# Side-chain preferences of a minibinder against ribosomal protein bL17

The target is bL17, a protein of the large ribosomal subunit, from a bacterium of the Parcubacteria group. Its site is largely helical, with exposed hydrophobic side chains amid arginines and lysines.

Target sequence: MRHRKEGKKFNRKTGARRSFLRNLVGDVVRHGKIETTEARAKALRPLVEHLVTIAKRGDLASRRILLRRLHNKNVVERLLDEVGPRYADRKGGYMRVLKLGKTRKRDGVRLARLEFV

Starting binder, 93 residues: DDDDDDDLADFDPGEGMTAEEVVETAAMMIDWAEDVPDERTWRRNLRFFRRVGEGASDDDLRDLVEDLRRRRGNPRYAEMREVLEEILEERAQ

Co-folded model of the target and the binder:
């Protein structure tokens, strides 16, 4: 039996918009790094750095913002308990993009690593 | 290296991001816009948002503009909408 398909778009307002990148942001927070395309790493960098800035405040309002954005309590706890305190004395630049000097085979796209400083 | 305008110049979302990822990045920036803490950070984010939008199709840009039109109460949504409309206008020429 075929799955019934409607002509509706993916949940453009909230859910679908965050499925891929939200998961990648969570992976970076959990593992401290990700290897991916250079463009994707550069796109993720400001998103993750923004979350670190929020986490450094460490108050209830910050916790609510992070939960609303990430929908993942374990990632939020890591941001608040580990990452925020780690960068308490740093005024920005929490992530770096390292060019890996290699390309993806199928299309030659440059690869990079996004990691915490 | 304190301001990363050079990193913005090197950012090409069409090289290594899928169309869906470009739209998702833009959508997340829209959803997160009201939580950006200060004007300096907002100005940098808006320049980055423009570069992301340049990687989106016209249909996706129009969908994002429509989403932004529905959002009220924060002038940042109008700023983002104007950026995307400028891209569409430039492409129409």
């Amino acid at each position: 039996m075929r799955h019934r398909k409607e002509g509706k778009k993916f949940n453009r307002k909230t859910g679908a918009r965050r499925s891929f990148l939200r998961n990648l942001v969570g992976d970076v927070v959990r593992h401290g790094k990700i290897e991916t395309t250079e463009a994707r790493a550069k796109a993720l960098r400001p998103l993750v750095e923004h979350l670190v800035t929020i986490a450094k405040r460490g108050d209830l309002a910050s916790r609510r913002i992070l939960l609303r954005r990430l929908h993942n309590k374990n990632v939020v706890e890591r941001l608040l308990d580990e990452v925020g305190p780690r960068y308490a004395d740093r005024k920005g630049g929490y992530m770096r993009v390292l060019k890996l000097g290699k390309t993806r085979k199928r299309d030659g796209v440059r690869l990079a690593r996004l990691e915490f400083v | 290296d304190d301001d990363d305008d050079d990193d913005l110049a090197d950012f090409d979302p069409g090289e290594g991001m899928t169309a869906e990822e470009v739209v998702e990045t833009a959508a997340m920036m829209i959803d997160w816009a009201e939580d950006v803490p200060d004007e300096r950070t907002w100005r940098r984010n808006l320049r980055f948002f423009r570069r992301v939008g340049e990687g989106a199709s016209d249909d996706d840009l129009r969908d994002l503009v429509e989403d932004l039109r529905r959002r009220r109460g924060n002038p940042r949504y109008a700023e983002m909408r104007e950026v995307l409309e400028e891209i569409l206008e430039e492409r129409a020429q």

All structures and outcomes here are computed, with none confirmed by measurement. Each round modifies the best binder so far, the incumbent, and is judged against it.

## 1. Binder positions 21 and 36

With E to W at position 21 and V to T at position 36, predicted binding improves, and both are carried forward. Binder E21, in helix 2, forms a salt bridge with target R40; tryptophan instead lies against R40, F20, L21, L24 and L44. Either residue at 36 touches target H50. Burying the hydrophobic patch plausibly helps, although neither substitution is isolated.

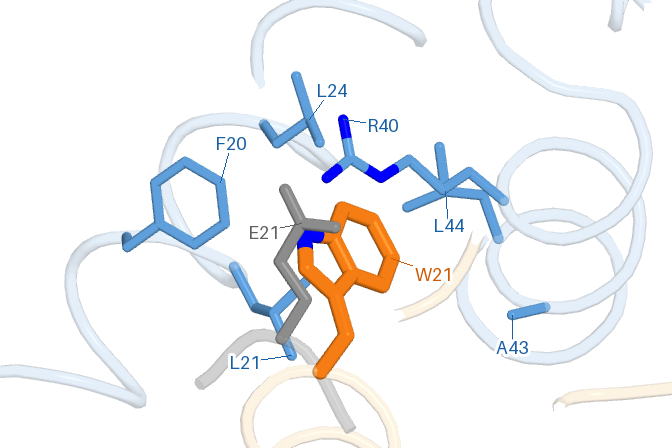
E to W at position 21 beside target F20, L21, L24, R40 and L44, with the old side chain gray, the new orange and target residues blue. Only one of the repeated predictions is pictured each time, with dashes for its possible hydrogen bonds; the text goes by what most predictions agree on, which may be fewer bonds.

## 2. Binder positions 12 and 16

According to the model, D to E at position 12 with G to A at position 16 severely impairs recognition. The backbone of binder G16, in a loop, hydrogen-bonds to target T37 and R40. Alanine loses these bonds, and position 12 its slight contact with target A39.

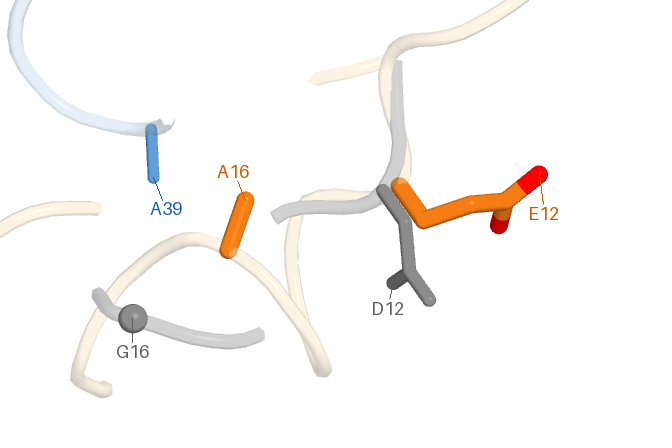
G to A at position 16 and D to E at position 12 near target A39, with the old binder superposed on the new pose.

## 3. Binder position 25

For T to V at position 25, the prediction is essentially no difference, so the incumbent stays. Valine sits more firmly against target A43, but binder W21 loses target F20, perhaps offsetting the gain.

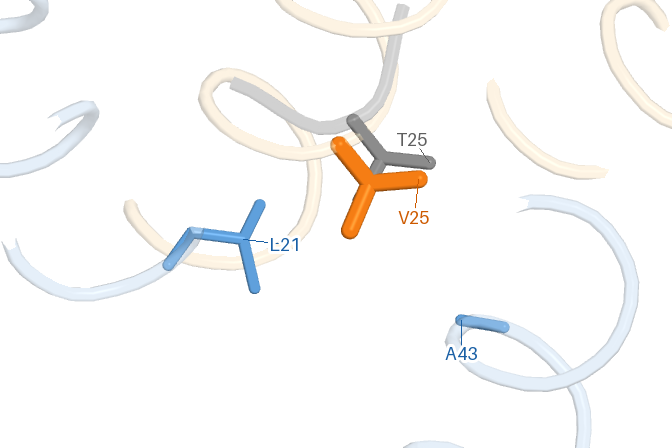
T to V at position 25 beside target L21 and A43.

## 4. Binder positions 4 and 24

D to E at position 4 with E to R at position 24 amounts to a large predicted setback. Position 4 loses its salt bridge to target R45. Binder R24 still contacts target R17 and L21 and adds F20, but brings positive charge to an already basic surface.

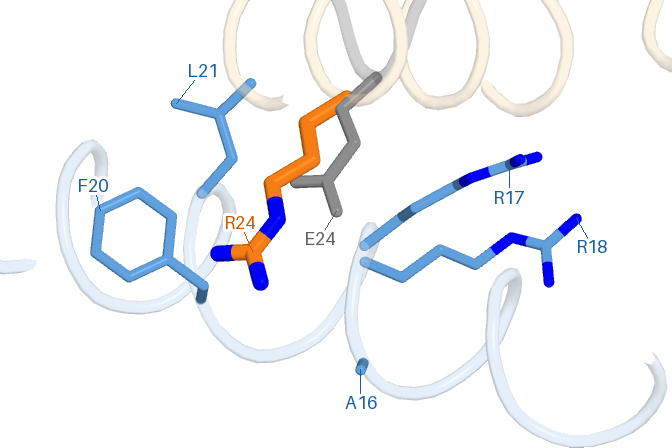
E to R at position 24 beside target R17, F20 and L21.

## 5. Binder positions 20 and 48

The binder carrying E to V at position 20 and F to I at position 48 falls far below the incumbent in predicted binding. Binder E20 pairs with target R17, while F48, in helix 3, rests on target K42, A43 and P46. The variant cannot be placed reliably, leaving its contacts unknown.

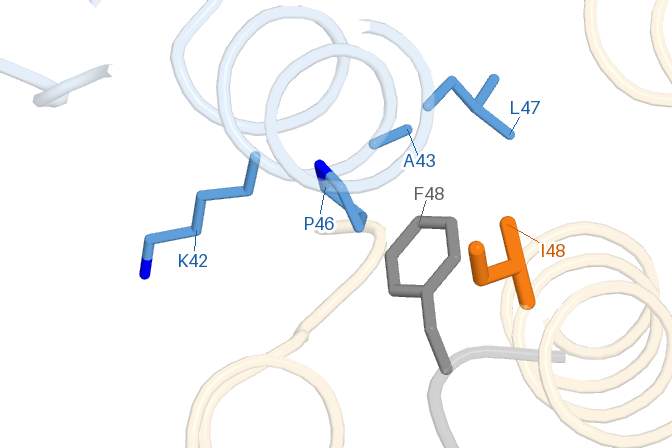
F to I at position 48 near target K42, A43 and P46.

## 6. Binder positions 12 and 16

The computed effect of D to E at position 12 with G to S at position 16 is strongly detrimental. Serine touches target A39 but, like alanine, forfeits the backbone hydrogen bonds. The loop may need glycine's flexibility, though both variants also carry E12.

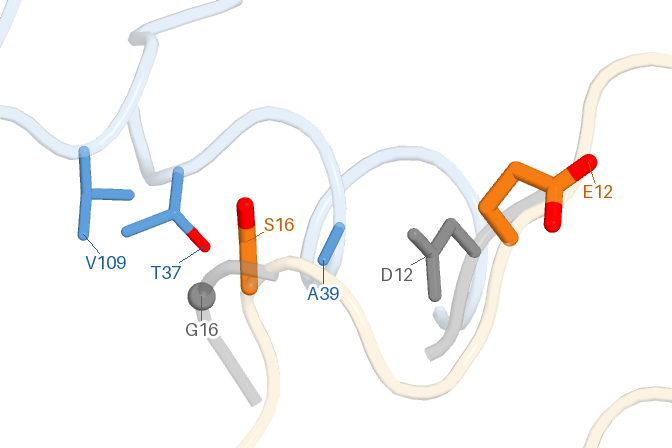
G to S at position 16 and D to E at position 12, with target T37, A39 and V109.

## 7. Binder positions 41 and 48

With T to I at position 41 and F to H at position 48, predicted binding is far worse, and no dependable arrangement emerges. Binder T41 only grazes target T53, so replacing the well-packed phenyl ring with polar histidine is the likelier cause.

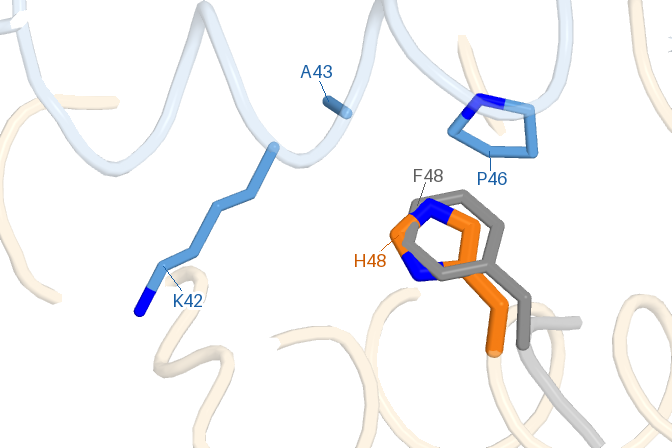
F to H at position 48 near target K42, A43 and P46.

## 8. Binder positions 31 and 71

According to the model, D to S at position 31 with R to L at position 71 impairs recognition. Serine keeps the backbone hydrogen bond to target R69 but loses the salt bridge to R18. Removing binder R71 from beside target R18 should ease repulsion, yet apparently does not compensate.

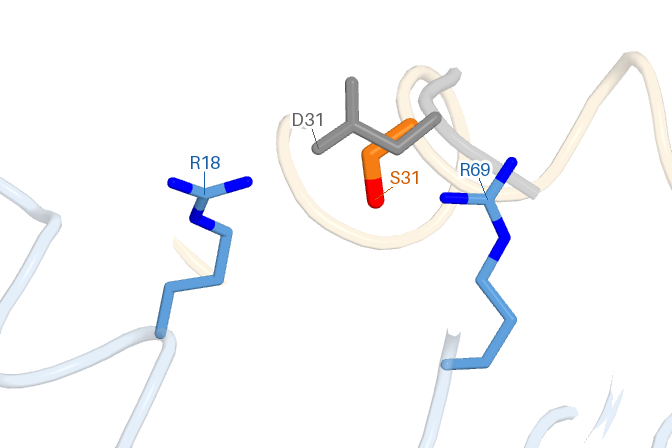
D to S at position 31 beside target R18 and R69.

## 9. Binder positions 34 and 48

For E to P at position 34 with F to S at position 48, the prediction is much weaker binding. Proline gives up the salt bridge to target R69 and may distort helix 2. Serine scarcely reaches target P46, abandoning the surface that phenylalanine covers.

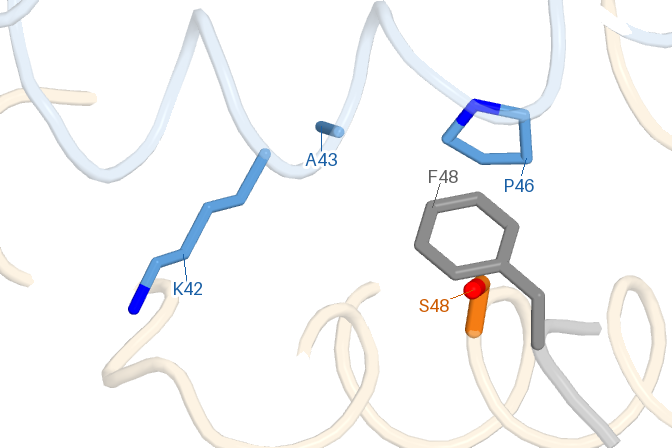
F to S at position 48 near target K42, A43 and P46.

## 10. Binder positions 17 and 45

M to A at position 17 with N to Q at position 45 is a major computed setback, leaving the placement uncertain. Binder M17 spans target A39, R40 and A43, and binder N45 hydrogen-bonds to target H50. Shortening the first or lengthening the second could spoil the fit.

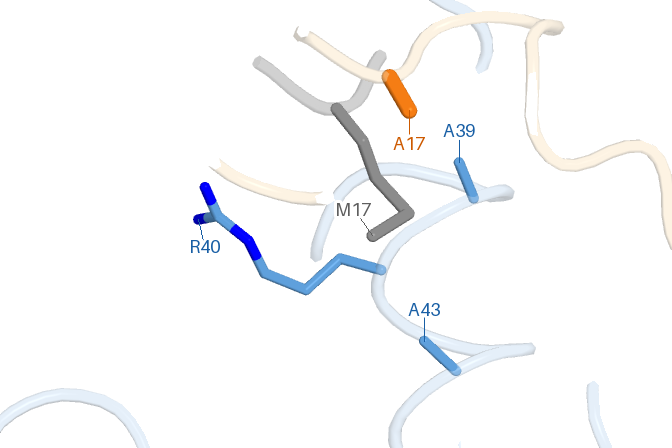
M to A at position 17 near target A39, R40 and A43.

## 11. Binder positions 7 and 67

Carrying D to L at position 7 and D to S at position 67, the binder is predicted to underperform the incumbent. Leucine, in helix 1, exchanges a salt bridge with target R45 for packing against K42 and R45, while serine reaches target F10. These contacts seemingly cannot replace the lost negative charge.

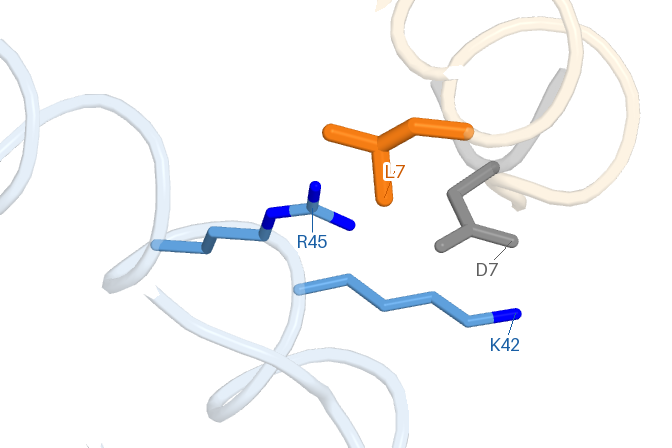
D to L at position 7 beside target K42 and R45.

## 12. Binder positions 29 and 32

The modelled effect of M to R at position 29 with W to F at position 32 is detrimental. Phenylalanine retains tryptophan's contacts with target L47, H50, L51 and R69 and adds I54. Binder R29 meets target P46; its charge may be unwelcome, but the contacts offer no clear explanation.

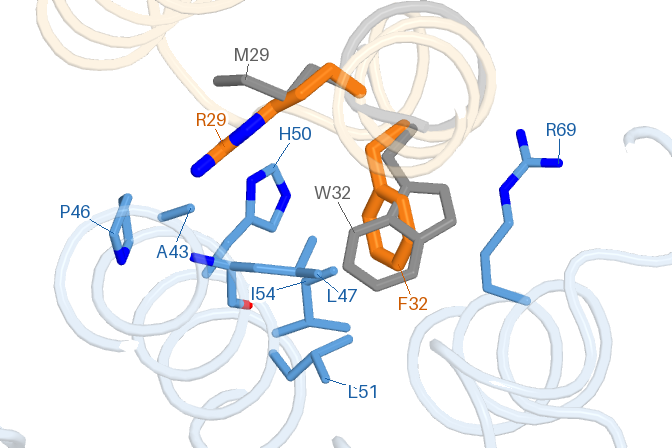
W to F at position 32 and M to R at position 29, with target P46, L47, H50, L51, I54 and R69.

## 13. Binder positions 20 and 24

With E to I at position 20 and E to R at position 24, predicted binding drops sharply. Isoleucine still touches target R17 but cannot form a salt bridge, and binder R24 sets a like charge beside it. As in round 4, electrostatic mismatch is a reasonable inference.

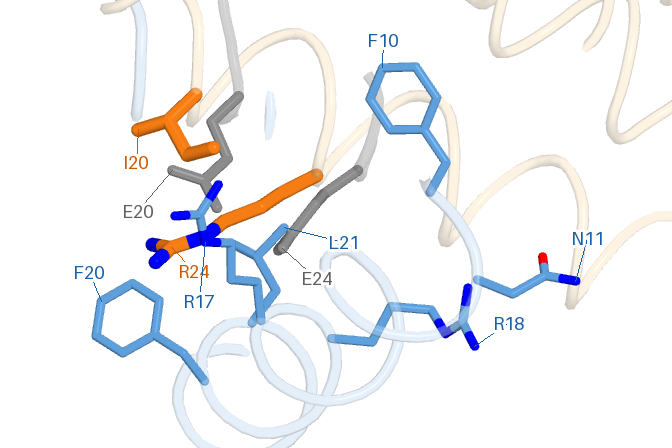
E to R at position 24 and E to I at position 20, with target R17, F20 and L21.

## 14. Binder position 32

According to the model, W to Q at position 32 enhances recognition, giving a new incumbent. Glutamine relinquishes target L51 and R69, stays against L47 and H50, and hydrogen-bonds to the L47 backbone. Binder E34 also gains a salt bridge to target R68. A well-placed polar group appears to outweigh aromatic bulk here.

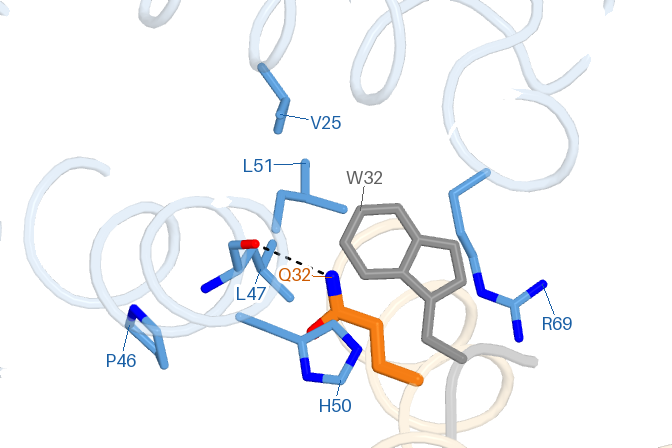
W to Q at position 32 near target L47, H50, L51 and R69.

## 15. Binder positions 15 and 31

For E to Y at position 15 with D to M at position 31, the prediction is far poorer binding, without a trustworthy pose. Binder E15 lies loosely by target V109 and R110, and D31 against target R69. Removing acids near arginines may be responsible.

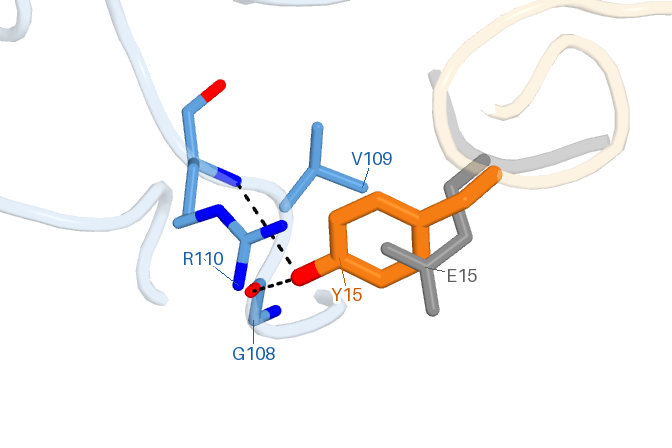
E to Y at position 15 near target V109 and R110.

## 16. Binder positions 25 and 42

T to V at position 25 with W to F at position 42 is a predicted improvement, and both are retained. Valine turns glancing contacts with target L21 and A43 into nonpolar packing. Neither aromatic at 42 consistently touches the target. Since valine alone was neutral in round 3, the gain may involve an indirect effect of binder F42, or the presence of Q32.

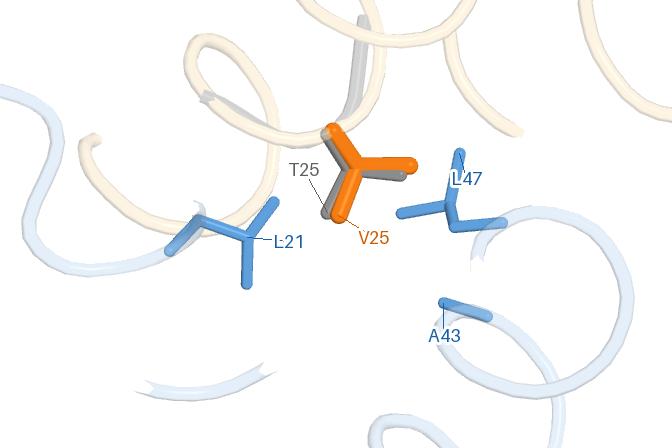
T to V at position 25 beside target L21, A43 and L47.

## 17. Binder positions 21 and 36

With W to E at position 21 and T to I at position 36, the binder trails the incumbent in predicted binding. Glutamate restores the salt bridge to target R40 but leaves L21, L24 and L44, while isoleucine packs closer to target H50. This supports the reading of round 1, again without isolating tryptophan.

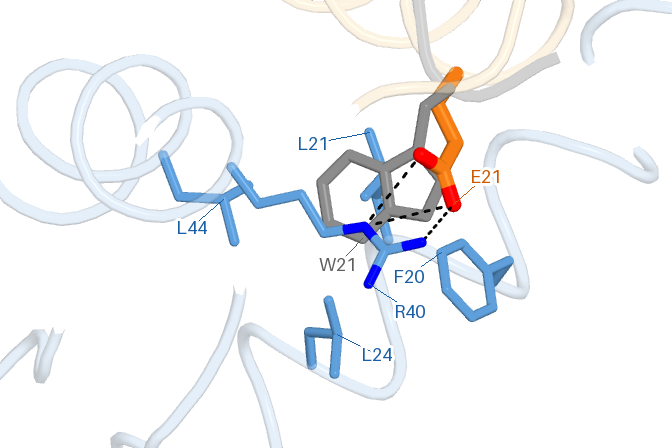
W to E at position 21 beside target F20, L21, L24, R40 and L44.

## 18. Binder position 64

The computed effect of L to A at position 64 is strongly detrimental, with no credible complex. Binder L64, in helix 4, has no persistent target contact, so the interface does not explain this; it may support the binder's fold.

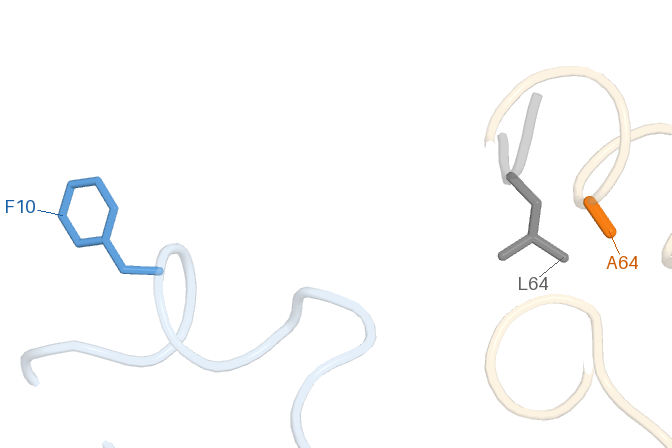
L to A at position 64, with target F10.

## The resulting design

The best design comes from round 16 and combines W21, V25, Q32, T36 and F42. It is predicted to bind far better than the starting binder, through a confidently modelled interface.

Final sequence: DDDDDDDLADFDPGEGMTAEWVVEVAAMMIDQAEDTPDERTFRRNLRFFRRVGEGASDDDLRDLVEDLRRRRGNPRYAEMREVLEEILEERAQ

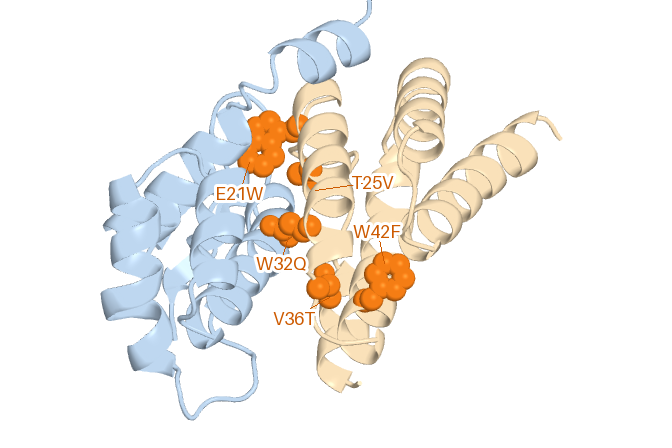
The whole final complex, with the target pale blue, the binder pale orange and side chains that differ from the start as orange spheres.

## What the target asks of a binder

The predictions favor a nonpolar center on helix 2: tryptophan at binder position 21 over the target's F20, L21, L24 and L44, with V25 and M28 alongside. Position 32 prefers glutamine, bonded to the target's L47 backbone. Around this center they favor acids, with binder D7 facing target R45, and E34 and D35 facing target R68 and R69.

Although mostly tested in pairs, the variants also argue for keeping binder G16 for its backbone bonds, M17 and F48 for packing, and acids at 20, 24 and 31. The predictions discourage adding arginine against this basic surface, trading peripheral acids for hydrophobic residues, and trimming L64, even though it makes no lasting contact with the target.